Engineer: The target is the phosphohistidine phosphatase SixA from an unclassified Colwellia: MRIFVMRHGQAQAMAPSDKGRELTAVGQGEAEIMAKKLVHQKEHFDAIFVSPYVRAQQTAKIVKNILATTTTLTTLEFITPEDSAQQMHNYIDVTFIDNAQANVLIVSHMPLVCYLVEEFTCGQHAPLFETASIAVIDYDISTAKGRLVSHTTPNSL

The starting binder is a nanobody: QVQLQESGGGLVQAGGSLRLSCAASGSTSSIYLMGWYRQAPGKEREFVAAILPDGLTNYADSVKGRFTISRDNAKNTVYLQMNSLKPEDTAVYYCAVRSYGPSAYLYWGQGTQVTVSS

The two are predicted to dock like this:
Amino acid sequence: MRIFVMRHGQAQAMAPSDKGRELTAVGQGEAEIMAKKLVHQKEHFDAIFVSPYVRAQQTAKIVKNILATTTTLTTLEFITPEDSAQQMHNYIDVTFIDNAQANVLIVSHMPLVCYLVEEFTCGQHAPLFETASIAVIDYDISTAKGRLVSHTTPNSL
Amino acid sequence: QVQLQESGGGLVQAGGSLRLSCAASGSTSSIYLMGWYRQAPGKEREFVAAILPDGLTNYADSVKGRFTISRDNAKNTVYLQMNSLKPEDTAVYYCAVRSYGPSAYLYWGQGTQVTVSS
């Protein structure tokens, strides 16, 4: 299966609460750039998982709309900034045990997105994410081993 | 190493019920995913159901609403309650578990026969 790990777009520096911080106009543009790259690559997702935080929700909605997909956004309460990468790994394994060819998108935050890549690659990679960056992992659910395929930013090709 | 012992298979009429059990022994402290697969004569082994320690489950579409997976974490035991059984459910049912570690490992039971007569 392929796992796409995406950091939310640029968000407001200040808001009444961290959970409520919204994307900036720049952050919306970053998400649009990355969504257009996914369209050009003809990517399709069987599932889209997203943090409950406003900035992640907004990022995922932009991607879904530009992909013009009917795939439901599934909010997971355990993919917030301070949550466990191992818990998400377990969730992927149980959820996709019968669909080893699935493509999934995970929209989350630093530092968790870094640890997700580390978790799915058996400790081989722990990249820093720019806002709206996407890491792609070729994950073999039968062996629980993954390989980092790419890591792209809004400013890269 | 992990050893798996299935029980509860047998012969049942269509519309009947069976409960399978699988007890894990050995190096069980790292087990996180427990589940069931089945293999009918002349077919490939197929997924039936799986469960995490926190109770999160997944089912094959063919068994949703009829089968219920559960686990007892203290006993390292997984159960499959099979209701409204059909002749197409006839198979050898295998217990499977996955453990944590640098090399996640999948362990298999010997299997238990389930036969559903029409």
């Amino acid at each position: 299966m392929r796992i796409f790990v995406m950091r939310h777009g640029q968000a407001q520096a200040m808001a009444p609460s961290d959970k409520g911080r919204e994307l900036t106009a720049v952050g919306q543009g970053e998400a649009e750039i990355m969504a257009k790259k996914l369209v050009h690559q003809k990517e399709h997702f069987d599932a889209i998982f997203v943090s409950p935080y406003v900035r992640a929700q907004q990022t995922a909605k932009i991607v879904k709309n530009i992909l013009a997909t009917t795939t439901t956004l599934t909010t997971l309460e355990f993919i917030t900034p301070e949550d466990s990468a191992q818990q998400m790994h377990n969730y992927i394994d149980v959820t996709f045990i019968d669909n080893a060819q699935a493509n999934v998108l995970i929209v989350s935050h630093m530092p968790l997105v870094c640890y997700l890549v580390e978790e799915f690659t058996c400790g081989q990679h722990a990249p820093l994410f720019e806002t709206a960056s996407i890491a792609v992992i070729d994950y073999d659910i039968s062996t629980a081993k993954g390989r980092l395929v790419s890591h792209t930013t809004p400013n890269s090709l | 190493q992990v050893q798996l012992q299935e029980s509860g298979g047998g012969l049942v009429q269509a519309g009947g019920s069976l409960r399978l059990s699988c007890a894990a022994s050995g190096s069980t402290s790292s087990i996180y995913l427990m589940g069931w697969y089945r293999q009918a004569p002349g077919k490939e082994r197929e997924f039936v159901a799986a469960i995490l320690p926190d109770g999160l489950t997944n089912y094959a579409d063919s068994v949703k609403g009829r089968f219920t997976i559960s686990r007892d974490n203290a006993k390292n035991t997984v159960y499959l309650q099979m209701n409204s059984l059909k002749p197409e459910d006839t198979a050898v049912y295998y217990c499977a578990v996955r453990s944590y570690g640098p090399s996640a490992y999948l362990y298999w039971g010997q299997g238990t026969q389930v036969t559903v007569s029409s």

How does it sit?

Analyst: Every structure and outcome here is a model's prediction, plausible but unverified. Numbering runs sequentially along each chain, not by an antibody scheme. The nanobody's CDR1 and CDR2 gather around target helix residues N90, Y91, D93 and V94. Its framework F47 rests on the target's I97 and D98, while CDR3 reaches Q86, N90 and the stretch from I141 to A144.

Engineer: The first round is Y100L, in CDR3. The tyrosine lies against target Q86 and N90 and hydrogen-bonds to N90. Is that positive, negative or null for affinity?

Analyst: Negative, the prediction says, and no reliable pose emerges. Leucine cannot hydrogen-bond, which probably matters between two polar amides.

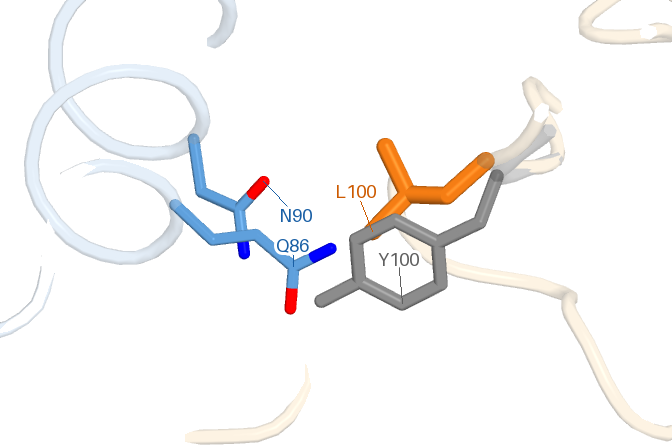
Y100L on the earlier pose beside target Q86 and N90, with the old side chain gray, the new one orange and target residues blue. Dashes in these pictures mark polar contacts in a single prediction; only those that persist from model to model count as bonds in the text.

Engineer: L56A shortens a CDR2 leucine that leans on target Y91 and V94. Does binding drop?

Analyst: Yes, predicted binding drops sharply, and the model cannot place the binder with confidence. A methyl group is probably too small to cover that hydrophobic patch.

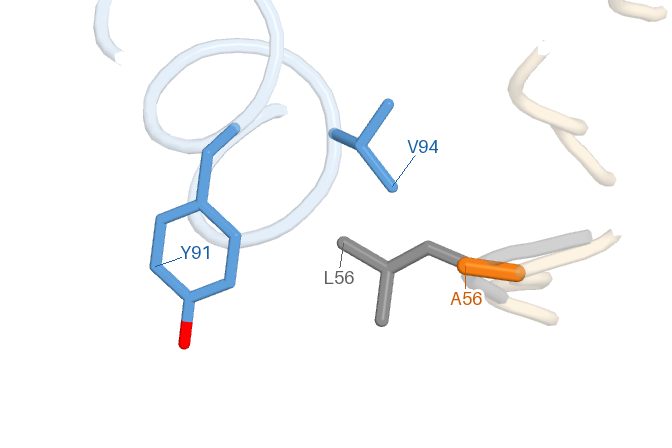
L56A with target Y91 and V94.

Engineer: R98W replaces a CDR3 arginine that hydrogen-bonds to the target backbone at I141 and S142. True or false: variant and incumbent, the best design so far, bind about equally.

Analyst: False; the variant is predicted to bind far worse, with no settled pose. A rigid indole likely cannot reproduce arginine's reach and multiple hydrogen-bond donors.

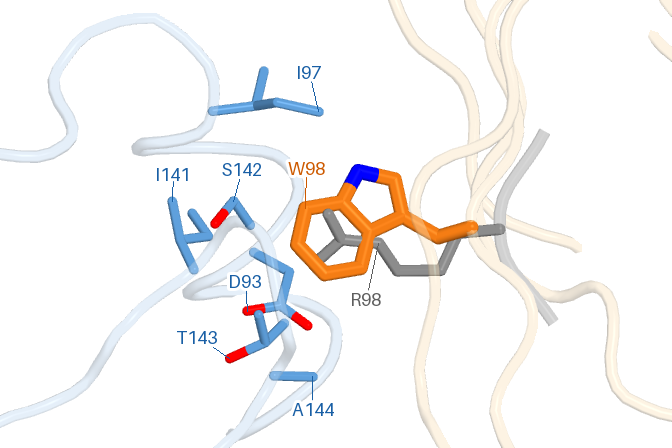
R98W with target D93, I97 and I141 through A144.

Engineer: A50V enlarges a CDR2 alanine that only grazes target V94 and I97. What is the consequence?

Analyst: Reduced binding in the model, and an uncertain pose. There may be too little room for two extra methyl groups.

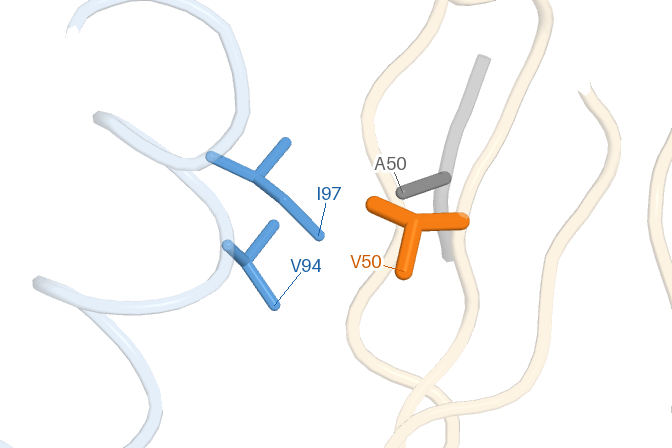
A50V with target V94 and I97.

Engineer: I51L alters a CDR2 residue in marginal contact with target V94. How do you rate it?

Analyst: Strongly negative for predicted affinity, with no dependable pose. The contacts don't explain this; the isoleucine may support the nanobody's own fold.

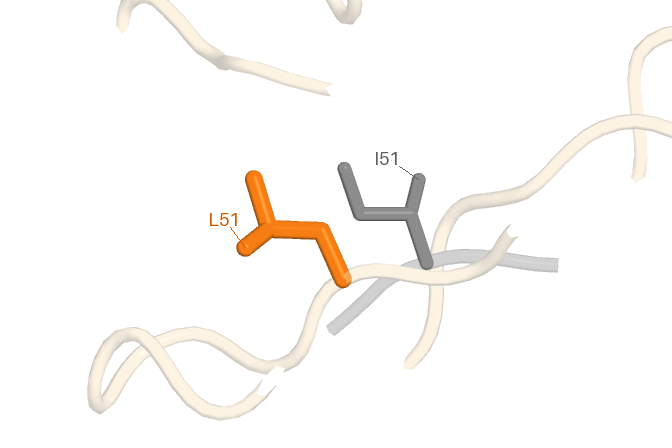
I51L, with no target residue near enough to draw.

Engineer: L56I swaps the leucine on target Y91 and V94 for its isomer. Does binding fall?

Analyst: No, it is predicted to climb, and L56I becomes the incumbent. Isoleucine touches both residues more lightly, so extra contact isn't the explanation. Perhaps it keeps the bulk alanine lacked while its branching steadies the local backbone.

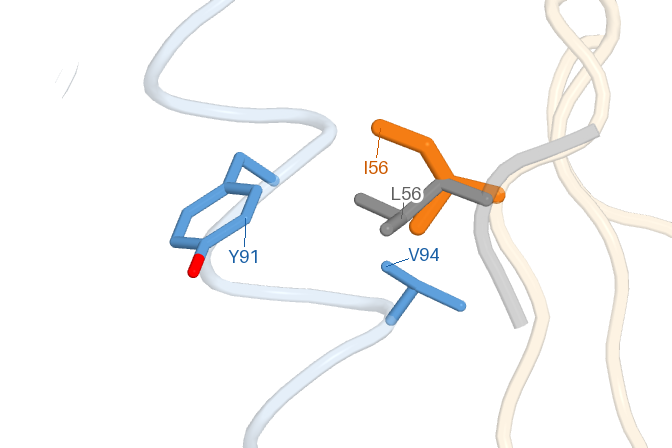
L56I with target Y91 and V94.

Engineer: Next is N58Y, in CDR2. The asparagine sits against target V94 and hydrogen-bonds to its backbone. Is it true that this variant matches the incumbent?

Analyst: False; modelled binding is worse, and the pose shifts. Y58 hydrogen-bonds to the target's Q87 backbone and contacts Q87, N90, Y91 and V94. Binder Y37 bonds to the V94 backbone, and binder R45 forms a salt bridge with D98. But binder F47 trades I97 and D98 for V94, and binder Y32 stops packing on N90. The large ring seems to force an arrangement whose new contacts don't repay the losses.

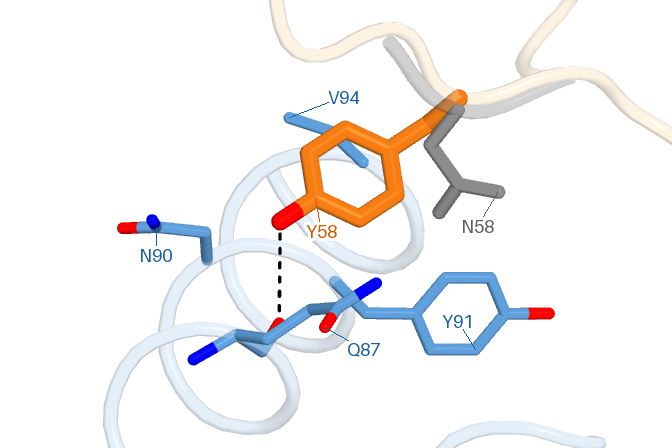
N58Y with target Q87, N90, Y91 and V94, the old binder laid onto the new pose.

Engineer: L52Y puts a ring where a CDR2 leucine meets target N90 and V94. Sum up the effect.

Analyst: Greatly reduced binding is predicted, with no convincing pose. Tyrosine is probably too bulky this close to the helix.

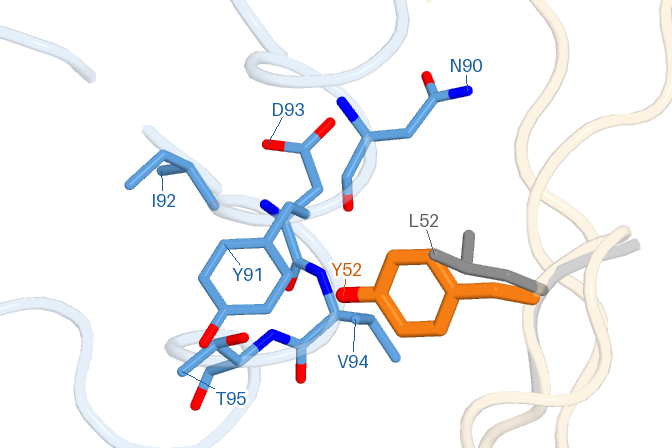
L52Y on the earlier pose, with target N90 through T95.

Engineer: P102A changes a CDR3 proline that just brushes target C122. Positive, negative or null?

Analyst: Very negative, most likely, and the model finds no firm placement. So faint a contact hardly accounts for that; proline may hold the loop in shape.

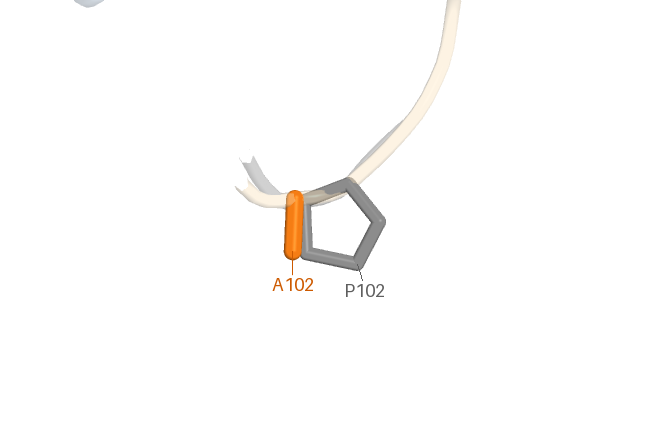
P102A on the earlier pose, with no target residue near enough to draw.

Engineer: R98E reverses the charge of the arginine that bonds to the target's I141 and S142 backbone and rests against S142. Does binding weaken?

Analyst: Yes, steeply in the prediction, leaving the pose unresolved. Glutamate cannot donate those hydrogen bonds and may be repelled by nearby target D93.

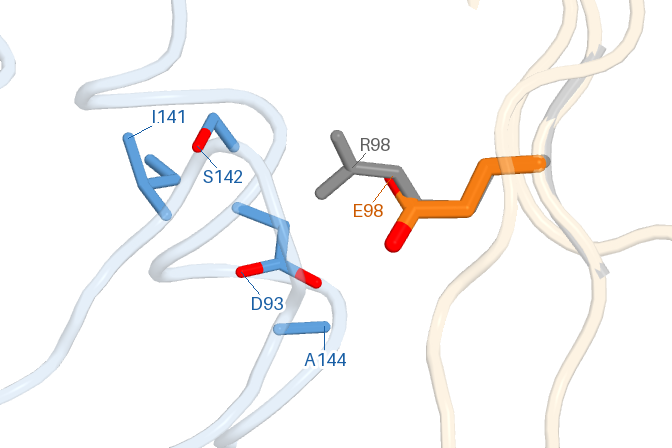
R98E on the earlier pose, with target D93, I141, S142 and A144.

Engineer: Y32W enlarges a CDR1 tyrosine that contacts target N90 and hydrogen-bonds to D93. Variant and incumbent bind about equally: true or false?

Analyst: False; computed binding is far worse, without a trustworthy pose. The double ring may not fit.

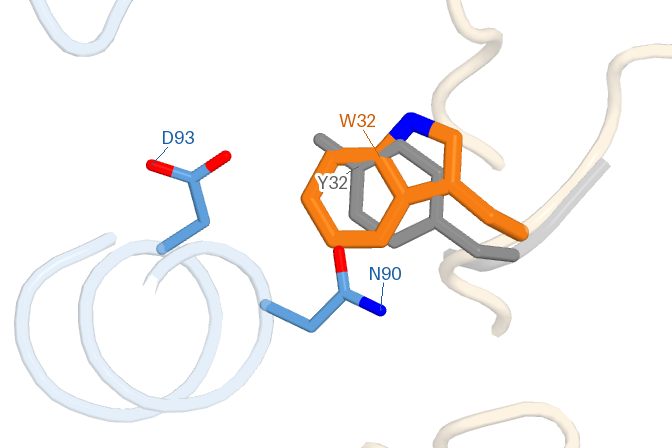
Y32W with target N90 and D93.

Engineer: Y32V shrinks that same tyrosine beside target N90 and D93. What follows for binding?

Analyst: It is predicted to be essentially unaltered, so the incumbent stays. Valine still contacts N90, and binder Y100 now packs against and hydrogen-bonds to D93, though binder A104 leaves target A144. That compensation may make the hydroxyl at 32 dispensable, suggesting tryptophan's problem is size.

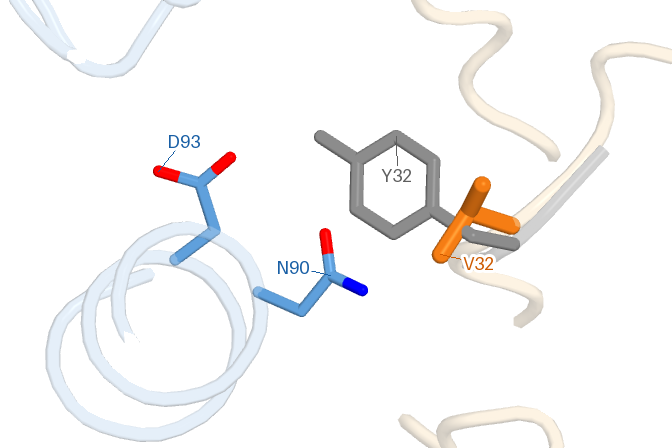
Y32V with target N90 and D93.

Engineer: Now Y100H. In the incumbent, this tyrosine only packs against target Q86. What is your rating?

Analyst: Strongly positive for predicted affinity, and Y100H joins L56I in the incumbent. Histidine keeps the Q86 contact and hydrogen-bonds to N90, as tyrosine does in the starting design. The smaller polar ring probably makes that bond more comfortably.

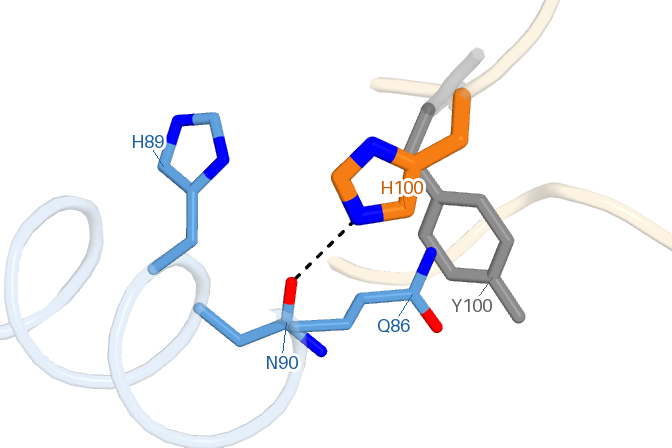
Y100H with target Q86, H89 and N90.

Engineer: L52I moves the branch point of the leucine on target N90 and V94. Does binding drop?

Analyst: No, it rises in the model, and L52I is carried forward. Isoleucine keeps both contacts. Binder I56 now packs on V94, while binder R98 gains a salt bridge with D93 and contact with A144. A compact shape at 52 may let the whole interface seat better.

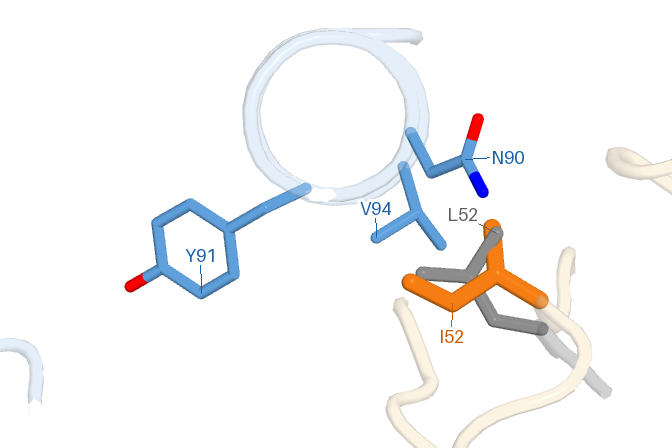
L52I with target N90, Y91 and V94.

Engineer: H100L replaces the histidine that rests on target Q86 and H89 and hydrogen-bonds to N90. Is the claim of equal binding true here?

Analyst: False; the variant is expected to bind far worse, and has no well-defined pose. As with Y100L, the likely cause is a purely hydrophobic side chain in a polar site.

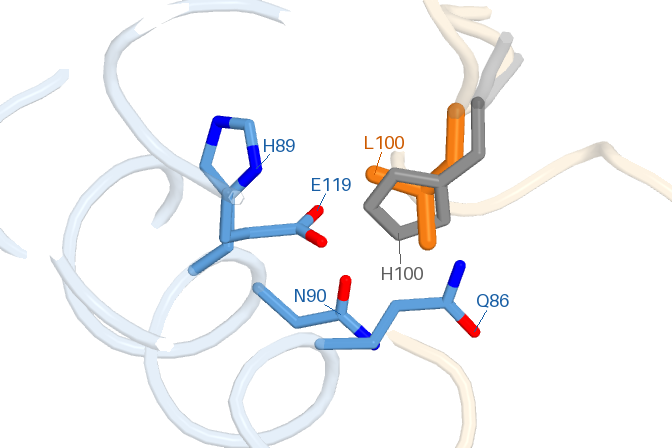
H100L on the earlier pose, with target Q86, H89, N90 and E119.

Engineer: Which design comes out best overall?

Analyst: L52I/L56I/Y100H, predicted to bind far better than the start, with a confidently modelled interface.

Its sequence is: QVQLQESGGGLVQAGGSLRLSCAASGSTSSIYLMGWYRQAPGKEREFVAAIIPDGITNYADSVKGRFTISRDNAKNTVYLQMNSLKPEDTAVYYCAVRSHGPSAYLYWGQGTQVTVSS

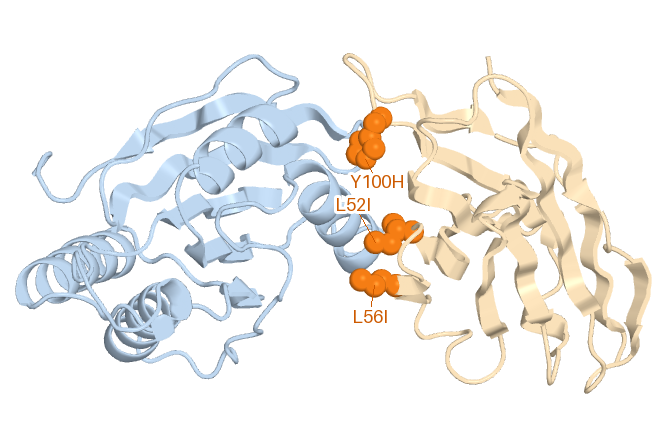
The final complex, with the target pale blue, the binder pale orange and the side chains that differ from the start as orange spheres.

Engineer: What does this target want from a binder?

Analyst: The predictions favor hydrophobic cover around target V94, flanked by polar contacts. On the binder, isoleucine suits 52 and 56, with L33 also on V94, N58 bonding to the V94 and T95 backbone, and F47 on I97 and D98. Position 98 favors arginine, linking target D93 to the I141 and S142 backbone. Position 100 favors histidine, lying against Q86 and H89 and bonding to N90. Position 32 accepts tyrosine or valine.

They disfavor extra bulk at 32, 50, 52 and 58, alanine at 56, leucine at 100, and tryptophan or glutamate at 98. They also favor keeping I51 and P102, even though both make little contact with the target.